Interviewer: What chemical problem does this site on the AcrR family transcriptional regulator from Actinomycetes pose?

Designer: It mixes arginines and a lysine with a phenylalanine and an aspartate, so a binder must cover greasy surface while accommodating the charges beside it. All structures and outcomes here are computed predictions, with nothing measured.

Interviewer: Here is the target: MARWEPNAQERLTQAALELFVGQGYDRTTVAEITDRAGLTKRTFFRHYADKREVLFLGQDQLTRLFTDAIKAAPTGATPLDAVTAALESAAAVFGQDRREFVRQRQSVIDANDDLRERELLKLARLTAAMATALRERGVADPTAGLAAEVGSLAFVRAFERWVSPSCEEKFATLAREALAELKAAAATLA

And the starting minibinder, our first incumbent: MSRLVRRFLRALMRLAEEGAYSEDMIDVYEEYLENYHPSDREKKEMNELLVEYRDLVPSRDAQ

How does N47V/R54E fare?

Designer: It comes out far ahead in the prediction and becomes the incumbent. Binder R54, on helix 3, sat against the like-charged target R42 and R46; E54 forms salt bridges with both. V47 loses a hydrogen bond to target F45's backbone but still touches target A49. Binder D40, V51 and D55 also gain contacts. Relieving repulsion plausibly helps, though neither change is tested alone.

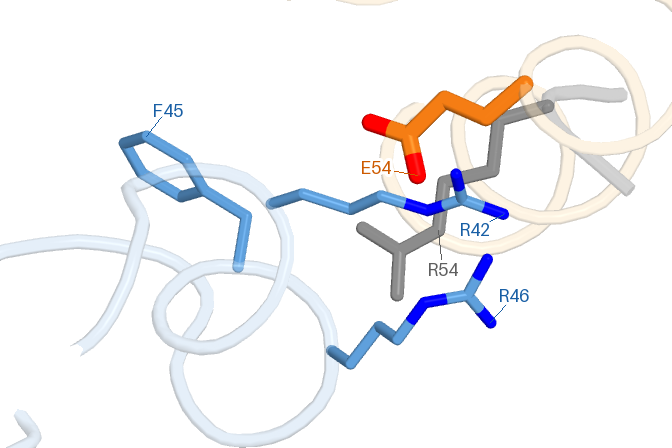
R54E beside target R42, F45 and R46, with old side chains gray, new ones orange and target residues blue. Only one of the repeated predictions is pictured each time, with dashes for its possible hydrogen bonds; some don't hold up in repeat predictions, and the text doesn't count them.

Interviewer: What about L33K/D55Q?

Designer: The prediction puts it far behind. Binder L33, on helix 2, grazed target F45, A49 and D50, while D55 paired with target R42 and R46. The variant has no reliable placement, so its contacts are unknown, but neutral glutamine cannot replace those salt bridges.

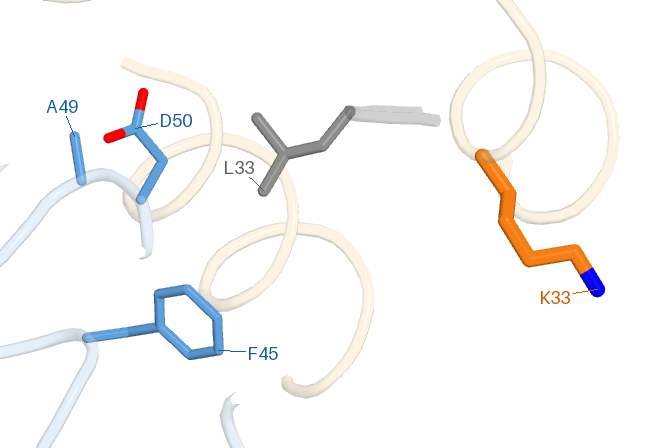
L33K, overlaid on the incumbent's pose, near target F45, A49 and D50.

Interviewer: And E30A/K43F?

Designer: It falls far behind, with no trustworthy pose. Binder E30 lay against target K41 and F45, pairing with the lysine. Binder K43 paired with target D50, despite sitting near the positive R52. Both changes remove a complementary charge, so either could be responsible.

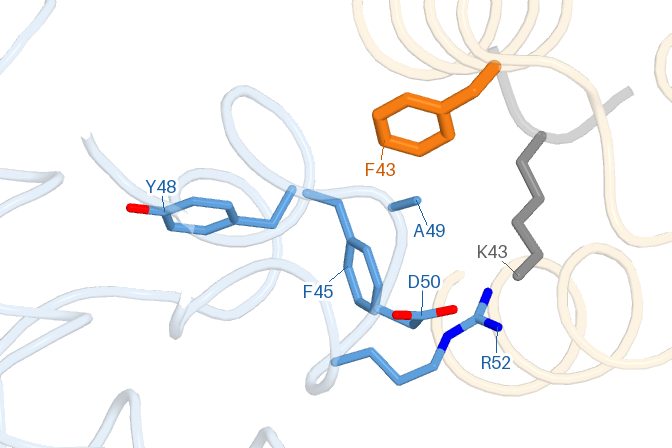
K43F near target F45, Y48, A49, D50 and R52.

Interviewer: What happens with D27W/E54D?

Designer: This round also ends far behind. Binder D27 skimmed target K41, and W27 finds no lasting contact. The shorter D54 keeps the salt bridges to target R42 and R46, while binder D40 loses its link to target R125. These modest shifts don't explain so large a drop.

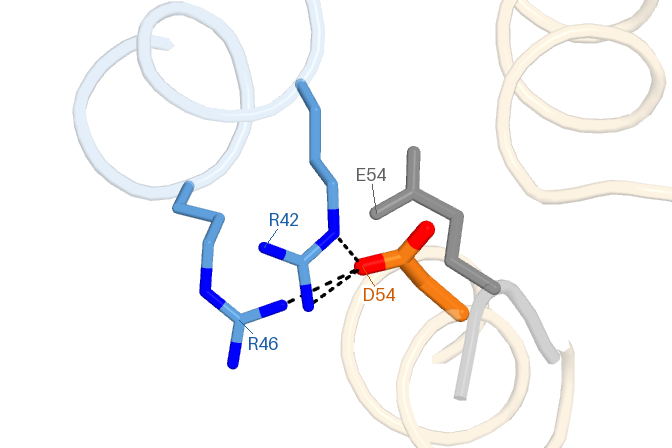
E54D beside target R42 and R46.

Interviewer: How about Y29W/E30W/D40E/V47W?

Designer: Far behind, and the binder cannot be placed with confidence. Binder Y29 rested on target F45 and hydrogen-bonded to A49's backbone, and binder D40 paired with target R52, R118 and R125. The tryptophans may crowd the F45 and A49 patch, and W30 gives up the charge that suited target K41.

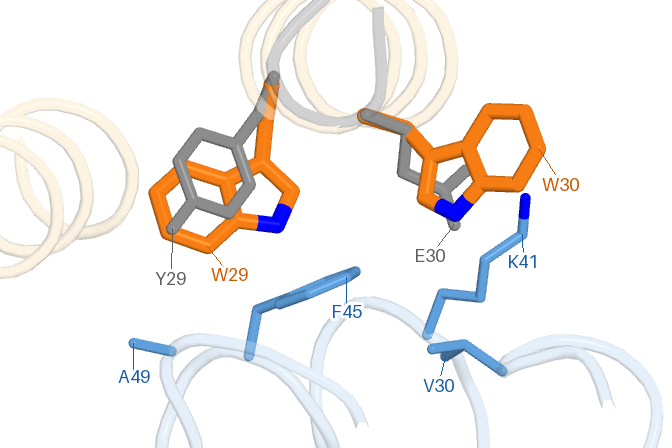
E30W and Y29W, overlaid on the incumbent's pose, near target V30, K41, F45 and A49.

Interviewer: Where does Y29R/Q63Y land?

Designer: Far behind the incumbent, without a dependable pose. Arginine replaces the ring that met target F45 and brings positive charge to an already basic site, which may hurt. The binder's terminal Q63, which touched target T40, changes too, so the blame is unsettled.

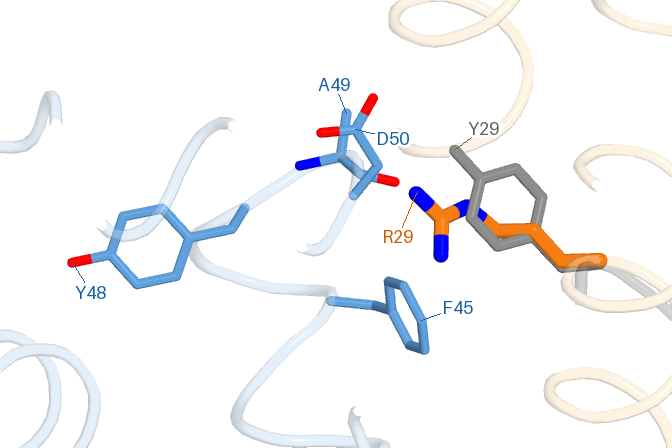
Y29R, overlaid on the incumbent's pose, near target F45, Y48, A49 and D50.

Interviewer: Take I26E/D27T/E30K/L33M.

Designer: It comes out far behind, in a different pose. Binder I26 nestled against target K41, R42 and F45; E26 keeps only F45. K30 leaves target K41 for D50, close to the like-charged R52. M33 touches target A49, and T27 has no persistent partner. Helix 2 seems to have lost the chemistry that positioned it.

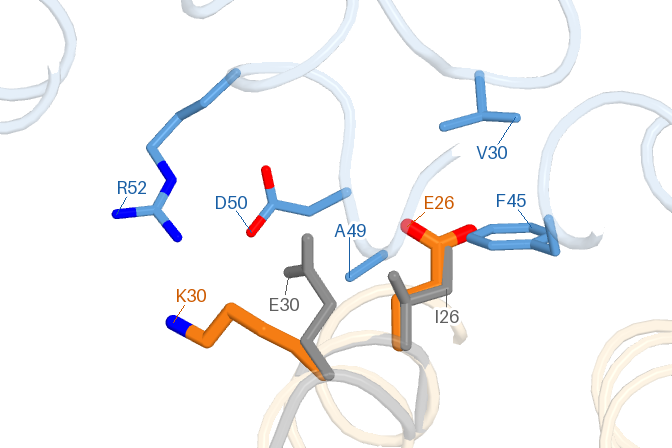
E30K and I26E, with the old binder overlaid on the new pose, near target V30, F45, A49, D50 and R52.

Interviewer: What does S22D/I26E do?

Designer: It trails by a wide margin in the prediction. Binder S22 only brushed target R42, whereas D22 forms a salt bridge with it, and binder D27 gains one with target K41. E26 hydrogen-bonds to target R42's backbone but leaves F45, and binder E54 loses target R46. I infer that added charge pairs don't make up for the isoleucine's nonpolar fit.

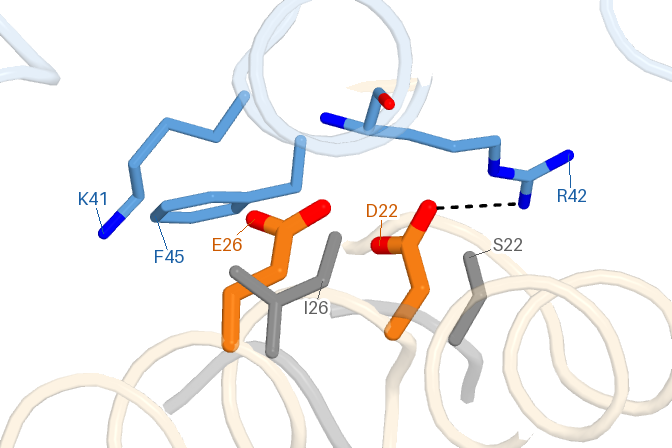
I26E and S22D beside target K41, R42 and F45.

Interviewer: And E30K/S59N?

Designer: The pair finishes far behind, with its placement uncertain. Binder S59, in a loop, had no regular contact, so suspicion falls on K30, which would put a positive charge where glutamate paired with target K41.

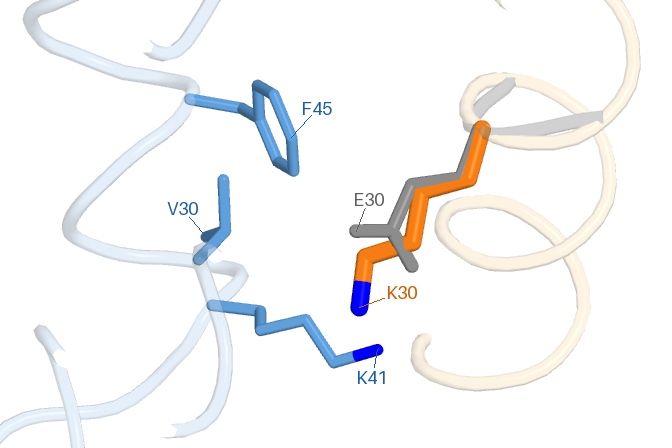
E30K, overlaid on the incumbent's pose, near target V30, K41 and F45.

Interviewer: How does L33K/D40E compare?

Designer: It is far behind, and no convincing pose emerges. E40 keeps the charge that suited target R52, R118 and R125, but reaches further. That length might spoil the geometry, or lysine might suit the edge of target F45 worse than leucine. L33K appeared in an earlier setback, also with company.

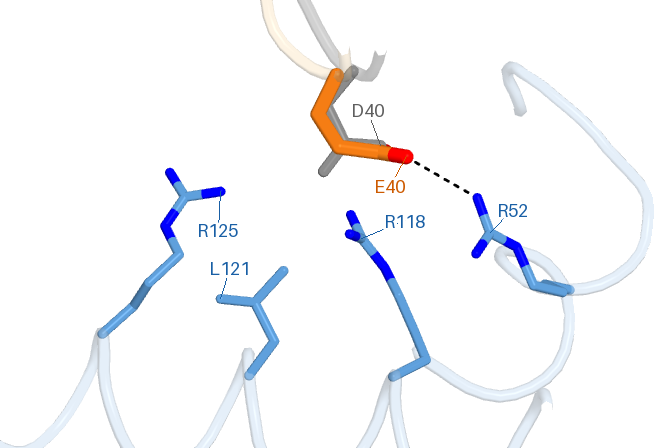
D40E near target R52, R118, L121 and R125.

Interviewer: What of E30V/L33I/L50I/E54Q?

Designer: The prediction leaves it far behind, with no settled pose. The acids that paired with target K41, R42 and R46 become neutral. Both binder leucines lightly touched target F45, and isoleucine branches nearer the backbone, which could alter that fit. The effects can't be separated.

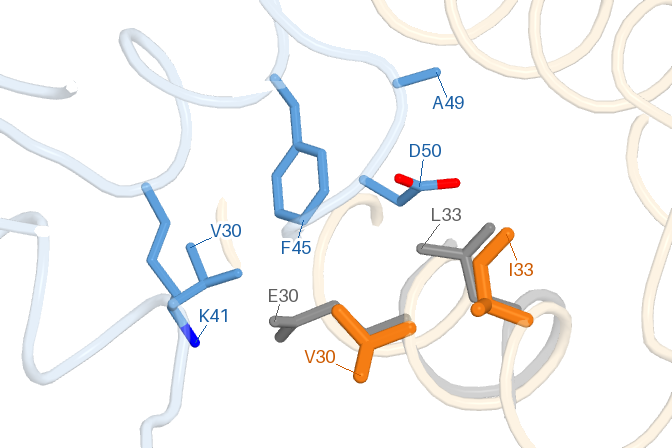
E30V and L33I near target V30, K41, F45, A49 and D50.

Interviewer: And Y29W/E30Q?

Designer: Far behind again, and not reliably docked. Glutamine keeps glutamate's size but cannot form its salt bridge with target K41. Tryptophan stays aromatic but lacks the tyrosine hydroxyl, the likely partner of target A49's backbone. Either loss could matter.

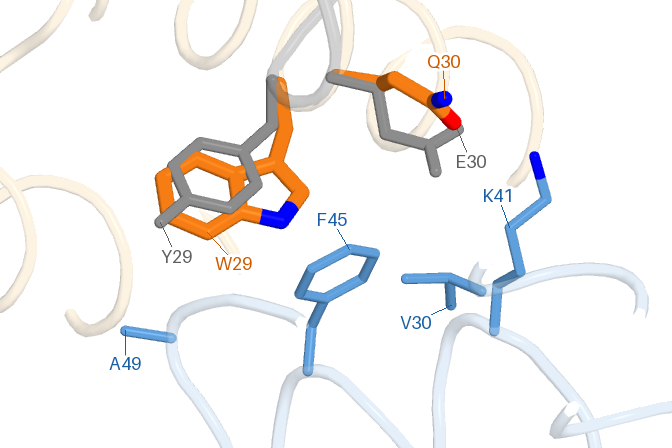
E30Q and Y29W, overlaid on the incumbent's pose, near target V30, K41, F45 and A49.

Interviewer: What comes of E30K/D55K?

Designer: It drops far behind, lacking a credible pose. Acids that paired with target K41, R42 and R46 both turn positive, so attraction presumably becomes repulsion.

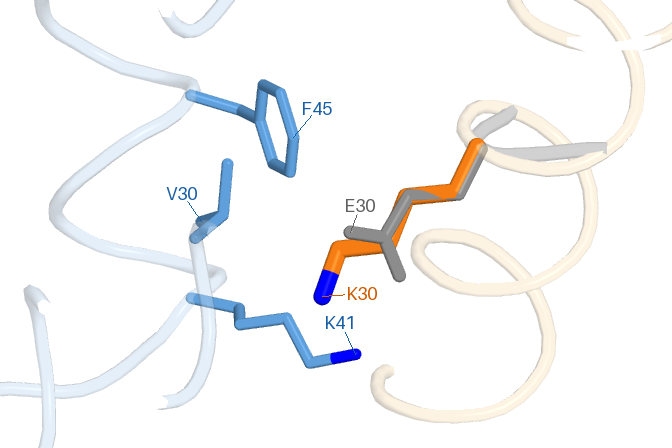
E30K, overlaid on the incumbent's pose, near target V30, K41 and F45.

Interviewer: How about A20G/V47Q/Y53F/E54F?

Designer: It comes out ahead in the prediction and takes over as incumbent. Where V47 touched only target A49, Q47 also meets Y48 and hydrogen-bonds to F45's backbone. F54 gives up glutamate's salt bridges but lies against target R42 and R46, with a backbone hydrogen bond to R42. Binder L50 settles onto target F45, although D40 loses target R125 and D55 loses target R42. Binder positions 20 and 53 have no stable contact before or after.

Aromatic rings can stack against arginines, so position 54 apparently needn't be acidic, though no single change can claim the gain.

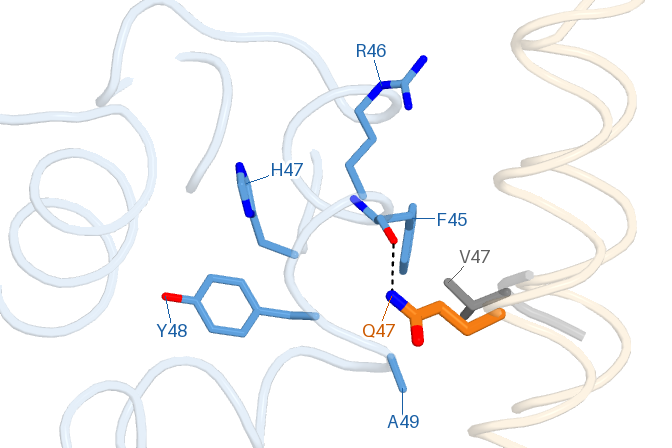
V47Q beside target F45, R46, H47, Y48 and A49.

Interviewer: And I26V/E30R/L50I/F54I?

Designer: It lands far behind the new incumbent, with no pose to trust. Valine offers less surface to target K41, R42 and F45, and R30 would face the like-charged K41. I50 reshapes a contact with target F45, and I54 removes the ring from the target's arginines. Any of these may contribute.

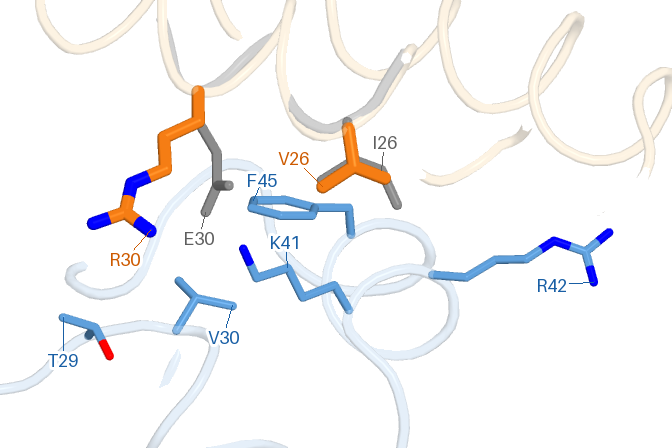
I26V and E30R, overlaid on the incumbent's pose, near target T29, V30, K41, R42 and F45.

Interviewer: Which design is best overall?

Designer: The one carrying A20G/N47Q/Y53F/R54F relative to the start. It comes out far ahead of that design, with a confidently predicted interface: MSRLVRRFLRALMRLAEEGGYSEDMIDVYEEYLENYHPSDREKKEMQELLVEFFDLVPSRDAQ

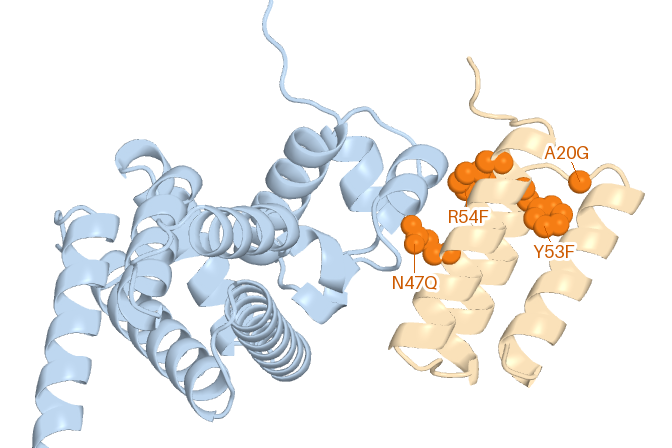
The final complex, target pale blue and binder pale orange, with side chains that differ from the start as orange spheres.

Interviewer: So what does this target want from a binder?

Designer: The predictions favor nonpolar cover for target F45 from binder I26, Y29 and L50, with Y29 and Q47 hydrogen-bonding to the target's backbone. Around that go matching charges: binder E30 for target K41, D40 for R52 and R118, K43 for D50, and D55 for R46. Against target R42 and R46, the best design uses phenylalanine at 54, with binder V51 also touching R46.

They argue against positive charge at binder 30, 54 or 55, an acid at 26, and tryptophan or arginine at 29. Every variant replacing E30 falls far behind. Since the changes always come in groups, each of these preferences remains an inference.